# Substitutions in a minibinder against a SpoIIAA-like protein

The binder covered a largely hydrophobic surface of a SpoIIAA-like protein from Alphaproteobacteria, formed by two helical segments and their neighbouring loops. Aromatic and aliphatic side chains made up most of this patch, with lysine, histidine and glutamine toward one end.

Target sequence: MLKIENITSNIVKVTVPETLKADDFQQMAPQADALIQKHGKIKLLVNASQFNGWENITAFARHMRFAKSHHQKIERAALIAGHTWQHWVAGIVRIFVHPEIKVYDKNQQKEAMQWLDGK

The starting design was a 66-residue minibinder that met the target with two helices.

Starting sequence: EDEEARALDRLAQRLIRRGAALSPRIRRAYDRGDDERGGRLFSRQLDLLAAALGILMHLEQRRRAQ

Predicted starting complex, target first:
Amino acid sequence: MLKIENITSNIVKVTVPETLKADDFQQMAPQADALIQKHGKIKLLVNASQFNGWENITAFARHMRFAKSHHQKIERAALIAGHTWQHWVAGIVRIFVHPEIKVYDKNQQKEAMQWLDGK
Amino acid sequence: EDEEARALDRLAQRLIRRGAALSPRIRRAYDRGDDERGGRLFSRQLDLLAAALGILMHLEQRRRAQ
Repeated sequence: MLKIENITSNIVKVTVPETLKADDFQQMAPQADALIQKHGKIKLLVNASQFNGWENITAFARHMRFAKSHHQKIERAALIAGHTWQHWVAGIVRIFVHPEIKVYDKNQQKEAMQWLDGK
Repeated sequence: EDEEARALDRLAQRLIRRGAALSPRIRRAYDRGDDERGGRLFSRQLDLLAAALGILMHLEQRRRAQ
């Protein structure tokens, strides 16, 4: 299940399930909107260590719609990637100018938090 | 079959290059405070990169199935 929770200041943790479904984004979007309204802009700690893909094209499309509509309010995203996916995912996510995205191994959560806490 | 997988990989790499080429334009738009243009360019960049990601995930699934 996709979960979103404020952990400190404007840093929000997103826990990504093994399979992302379209309903996950329906449930997450209002929670994300509320956190953005509260903080103005947010930083994301994204634990995608178990992530292995989208259930279907609808889930993928809703994920992309979520990214398009929210990217300006996300300052940074630290992505904790699973072993199988991090090499080519890291190459793609580094292309984005905003938000700034860095990819971390599952044993690097402390480094990810340090980066998110920095200026 | 192997040729098809290589052709799909080449397409994904072209899409990534096209998406990456938008980054200086997006940076300039946000530097100027032109959030509408930045958002439009970001949406285009994301469409290109999302297409590439879909191809790469398809190829990964094919490798697992042999």

The structures and the effects on binding described here were all computed, so they are plausible estimates and not experimental measurements. Each design was made from the best design so far and compared with it.

## F to I at position 42

Substituting I for F at position 42 was predicted to be deleterious. On the binder's second helix, F42 had rested against target K68, H71 and F96, whereas the I42 variant could not be placed reliably on the target. A shorter, branched side chain probably could not span these residues as the ring had.

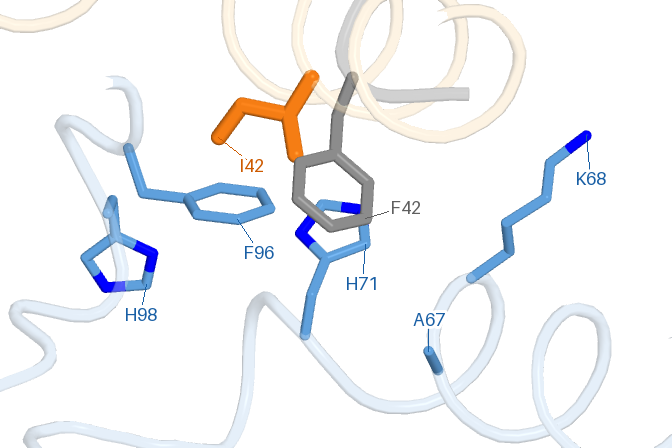
F to I at position 42, with the old side chain in gray, the new one in orange, and target A67, K68, H71, F96 and H98 in blue. In every panel, a dashed line is a polar contact in that particular model; the text follows the consensus of the predictions, so the two can differ.

## F to W at position 42

With W in place of F at position 42, the modelled interface improved greatly. W42 kept the contacts with target K68, H71 and F96, reached A67 as well, and formed a hydrogen bond to the backbone of target H98. The indole offers a broader face and an NH donor that phenylalanine lacks, and both may have contributed. The substitution was carried forward.

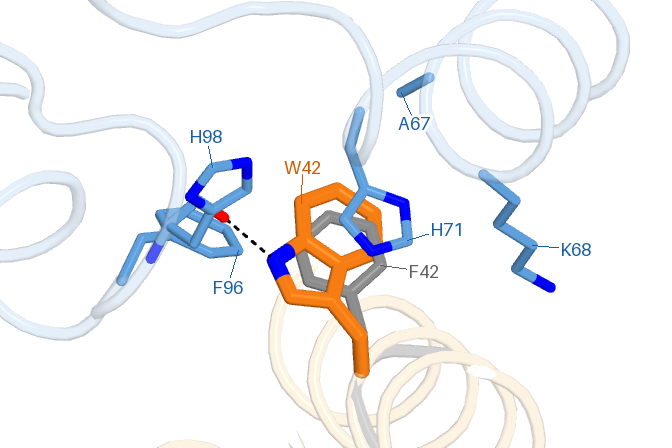
F to W at position 42, beside target A67, K68, H71, F96 and H98.

## G to E at position 39

Changing G to E at position 39 was predicted to be beneficial. G39, on the second helix, had only grazed target H71 and Q72, while E39 hydrogen-bonded to both and lay against H71. The carboxylate appeared to give these polar residues a partner that glycine could not supply.

Other contacts shifted too. Binder L53 gained target V89, and binder M57 gained target F51 and N52. Binder Y30 lost its hydrogen bond to target H71 and its packing against Q72, and the backbone of binder D35 lost its bond to Q72. E39 was retained along with W42.

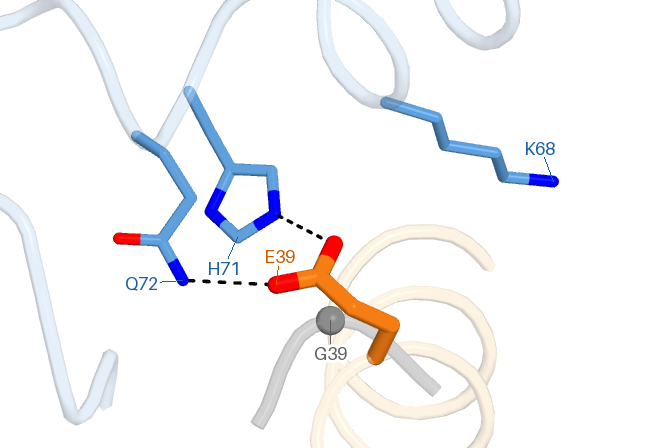
G to E at position 39, with target K68, H71 and Q72.

## A to R at position 50

A to R at position 50 brought a large predicted loss. The methyl group of A50, on the second helix, had sat against target F60 and M64, and with arginine no dependable binding arrangement emerged. A long, charged side chain was probably a poor match for this close hydrophobic contact.

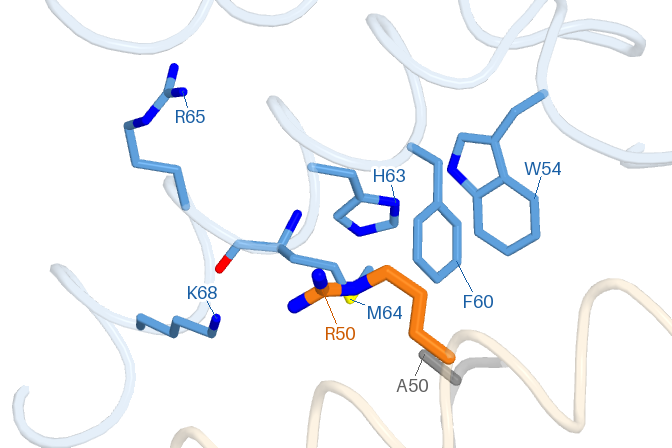
A to R at position 50, laid onto the earlier design's pose, with target W54, F60, H63, M64, R65 and K68.

## A to S at position 50

The design with S instead of A at position 50 was far inferior by the score. Where alanine had met target F60 and M64, serine left the binder's placement uncertain. Serine is only slightly larger, so bulk alone could not account for both results at this position. The likelier common cause was a polar group facing a nonpolar surface.

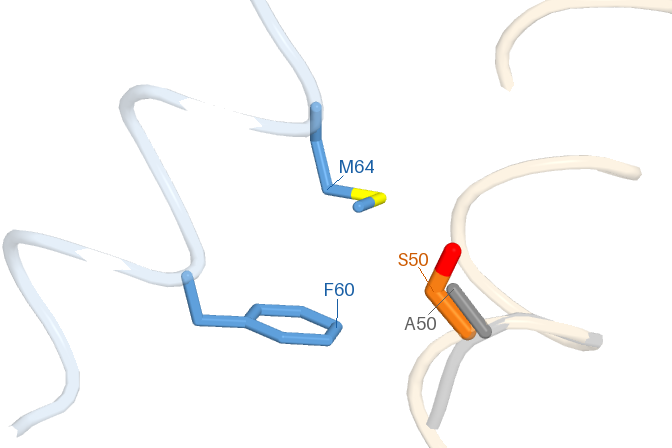
A to S at position 50, superimposed on the earlier design's pose, with target F60 and M64.

## I to K at position 26

Replacing I with K at position 26 was predicted to be very harmful. I26, on the first helix, had packed against V97 in a target loop, and the lysine variant had no trustworthy docked structure. The substitution presumably traded a well-matched aliphatic contact for a charge that was costly to shield from water.

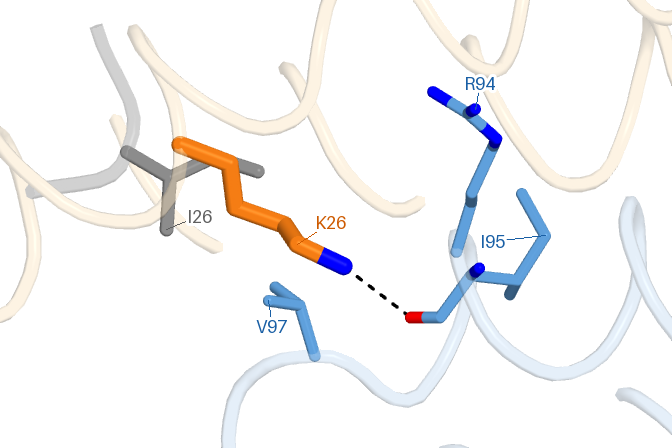
I to K at position 26, near target R94, I95 and V97.

## W to T at position 42

The modelled interface deteriorated sharply when W at position 42 became T. Tryptophan had touched target A67, K68, H71, F96 and H98 and bonded to the H98 backbone, but threonine reached only H71. Binder E39 also lost its hydrogen bonds to target H71 and Q72, and binder Y30 its bond to Q72, although binder M57 picked up target W54. Like the isoleucine result, this suggested that the site needed a large aromatic ring.

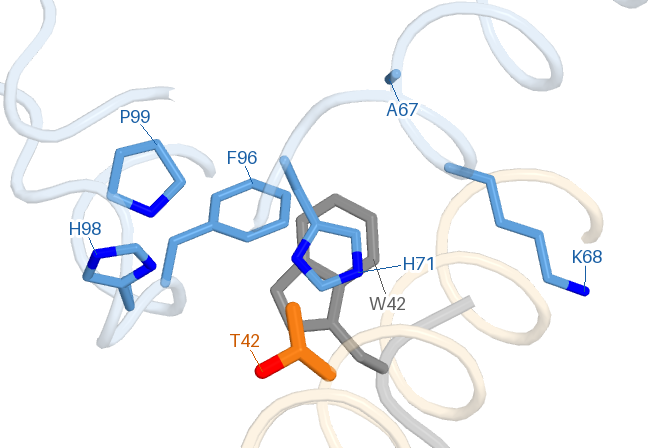
W to T at position 42, among target A67, K68, H71, F96, H98 and P99.

## Y to R at position 30

Y to R at position 30 was predicted to be neutral. On the first helix, Y30 had hydrogen-bonded to target Q72 and leaned on H98, whereas R30 merely brushed target V97. Binder L53 also lost contact with target W88. The tyrosine's contacts seemed dispensable, but with no clear gain the best design so far kept Y30.

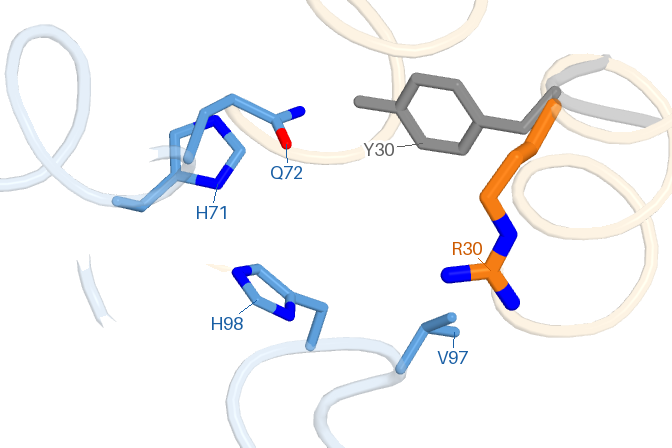
Y to R at position 30, with target H71, Q72, V97 and H98.

## G to I at position 54

Putting I in place of G at position 54 left the design about level by the score. Binder G54, on the second helix, had scarcely reached target W54, while isoleucine packed against target W54 and F60. The neighbouring binder residue L53 lost target W88 and V89, however, so the new packing may simply have offset the old. The substitution was not kept.

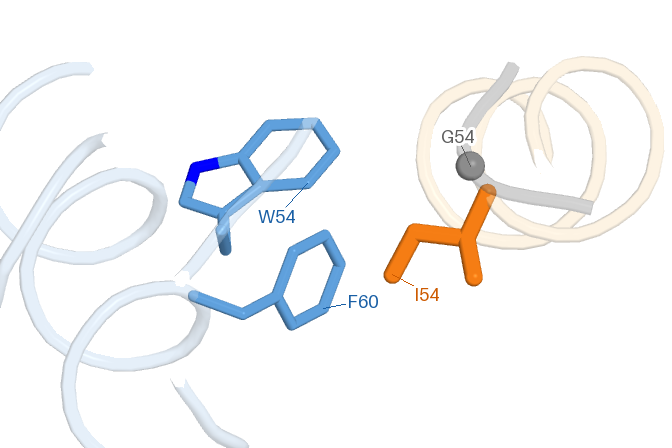
G to I at binder position 54, facing target W54 and F60.

## L to Y at position 46

A predicted loss followed the substitution of Y for L at position 46. Both side chains packed from the second helix against target M64, K68 and F96, and tyrosine added a hydrogen bond to the M64 backbone. Binder Y30 and E39 both exchanged their hydrogen bonds to target Q72 for bonds to H98, and the packing of Y30 moved from target H98 to P99. The larger ring may have disturbed this polar end of the interface by more than its own bond repaid.

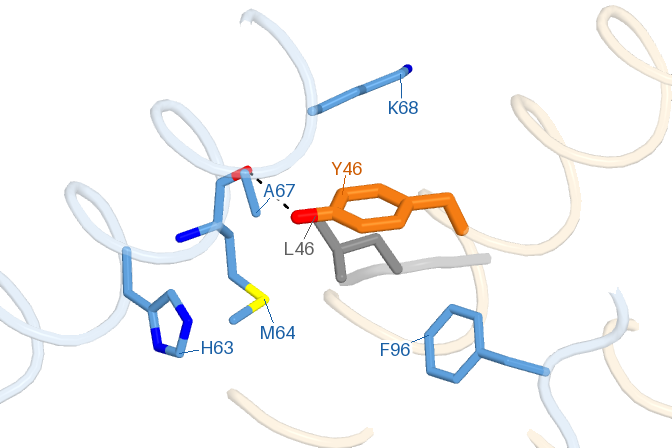
L to Y at position 46, alongside target H63, M64, A67, K68 and F96.

## L to I at position 53

The design with I instead of L at position 53 was superior by the score. This second-helix residue kept its contacts with target W88 and V89 and now also met I92. Farther along the helix, binder Q45 gained a hydrogen bond to the backbone of target V97. Because the two side chains are isomers, the benefit probably came from shape, either directly or through a small change in how the helix sat. I53 joined W42 and E39 in the best design so far.

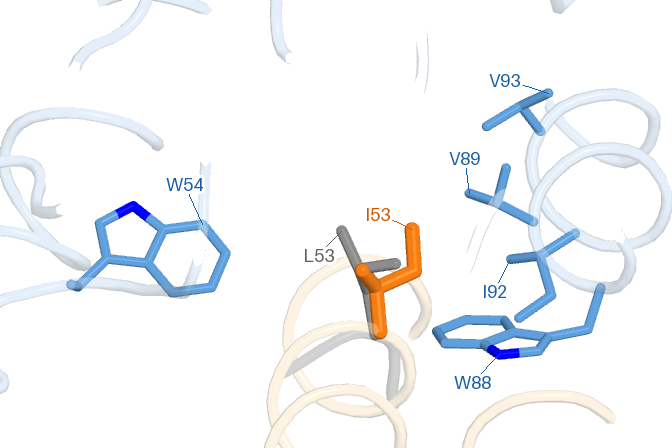
L to I at position 53, with target W54, W88, V89, I92 and V93.

## Q to I at position 45

Q to I at position 45 was predicted to be strongly deleterious. Q45, on the second helix, had lain against target F96 while bonding to the backbone of V97, and the isoleucine variant gave no reliable complex. An aliphatic side chain cannot make that bond, which may have helped hold the binder against the target loop.

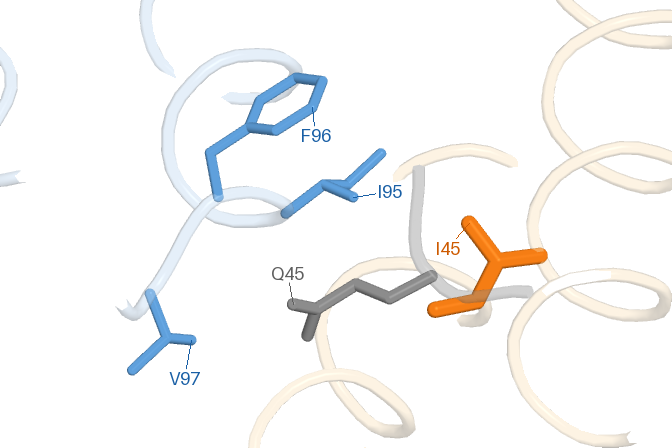
Q to I at position 45, next to target I95, F96 and V97.

## Y to I at position 30

Exchanging Y for I at position 30 was predicted to be harmless, though of no clear help. The hydrogen bond to target Q72 and the packing against H98 gave way to a glancing contact with target V97. As with arginine, losing them appeared to cost little. Y30 stayed in place.

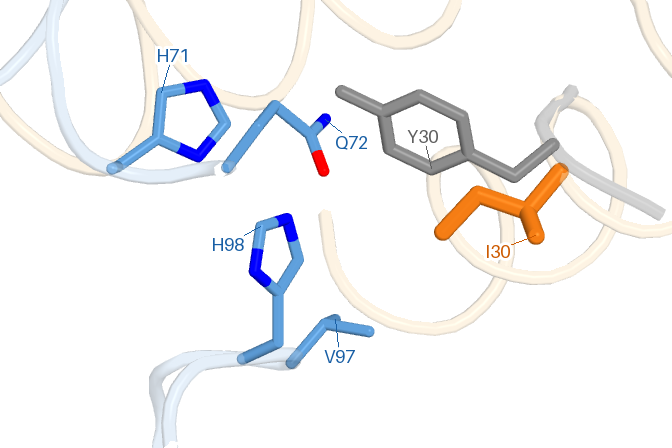
Y to I at position 30, near target H71, Q72, V97 and H98.

## Y to N at position 30

With N replacing Y at position 30, the modelled interface deteriorated. N30 gave up target Q72 and H98 and only skimmed V97, just as arginine and isoleucine had, so the contacts did not explain the difference. Asparagine's low helix propensity was one possible cause.

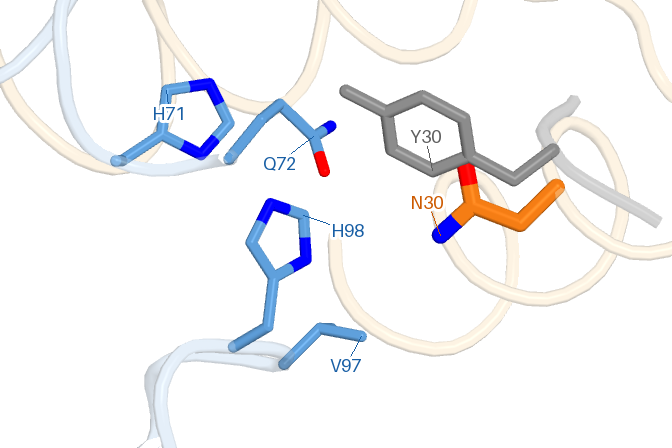
Y to N at position 30, shown with target H71, Q72, V97 and H98.

## Q to V at position 45

Changing Q to V at position 45 made the design far inferior by the score. Glutamine had engaged target F96 and the V97 backbone, but with valine the binder's position could not be established. Valine and isoleucine are both nonpolar and branched near the backbone, so their similar outcomes suggested that glutamine's reach and amide group mattered here.

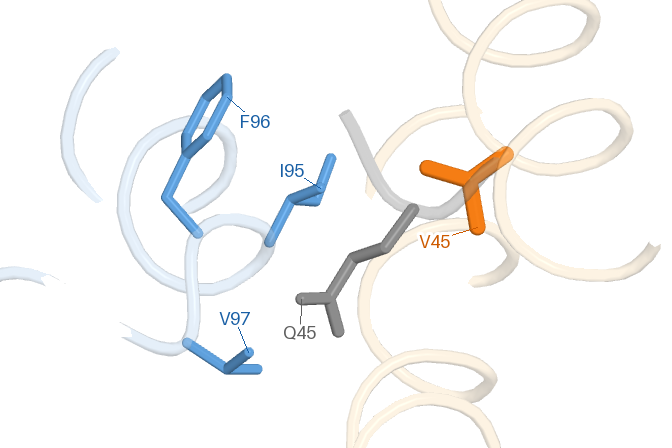
Q to V at position 45, beside target I95, F96 and V97.

## A to Y at position 20

A to Y at position 20 was predicted to be highly harmful. A20, on the first helix, had sat against target I95, and the tyrosine variant yielded no convincing bound arrangement. The helix probably passed too close to the target here to leave room for a ring.

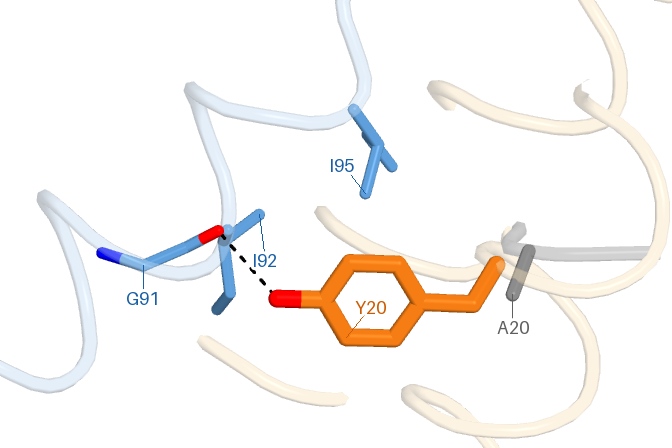
A to Y at position 20, with target G91, I92 and I95.

## M to F at position 57

Substituting F for M at position 57 was predicted to be roughly neutral. Late in the second helix, both side chains contacted target F51, N52, W85 and W88. Binder I53 lost its contact with target V89, and binder Q61 lost a hydrogen bond to target N52, at little apparent net cost. The site seemed to accept either large hydrophobic residue, and M57 was retained.

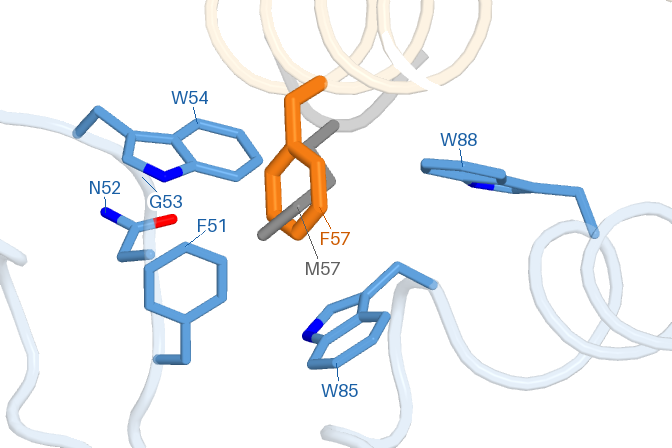
M to F at position 57, among target F51, N52, G53, W54, W85 and W88.

## L to F at position 49

The modelled interface deteriorated greatly with L to F at position 49. From the second helix, L49 had nestled against target I92, I95 and F96, whereas the phenylalanine variant could not be docked with any certainty. Since both residues are hydrophobic, the size and rigidity of the ring were the likely problem.

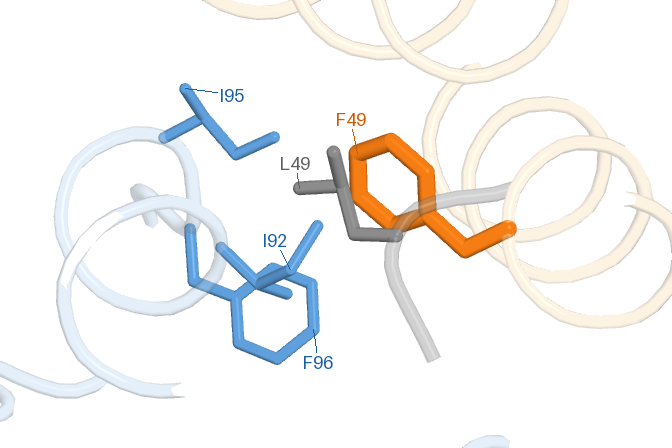
L to F at position 49, facing target I92, I95 and F96.

## The final design and what the target favors

The best design overall combined G to E at position 39, F to W at position 42 and L to I at position 53. It was far superior to the starting design by the score, and its interface was predicted with confidence.

Final sequence: EDEEARALDRLAQRLIRRGAALSPRIRRAYDRGDDERGERLWSRQLDLLAAAIGILMHLEQRRRAQ

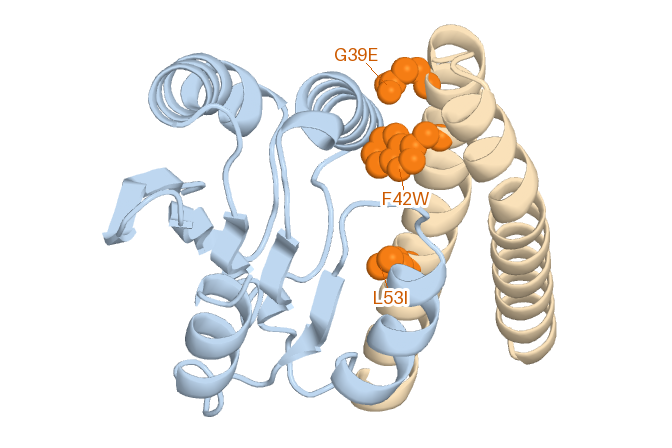
The whole final complex, with the target in pale blue, the binder in pale orange, and the substituted side chains E39, W42 and I53 as orange spheres.

The predictions favored a closely fitted hydrophobic stripe along the binder's second helix. It placed L46 against target M64, K68 and F96, L49 against target I92, I95 and F96, A50 against target F60 and M64, and I53 against target W88, V89 and I92. Either M or F served at position 57. The first helix contributed a small residue at position 20 against target I95 and an aliphatic one at position 26 against target V97.

Toward the polar end, the models preferred side chains able to reach hydrogen-bond partners: a large aromatic at position 42, best of all W with its bond to the target H98 backbone, E39 for target H71 and Q72, and Q45 for the target V97 backbone. The salt bridge from binder D47 to target K68 was present in both the starting and final designs, but its importance was not tested. Position 30 tolerated R and I, though not N, and position 54 tolerated I.

On these predictions, a binder should avoid polar or charged side chains at positions 26 and 50, aromatic rings at positions 20, 46 and 49, and β-branched replacements at positions 42 and 45.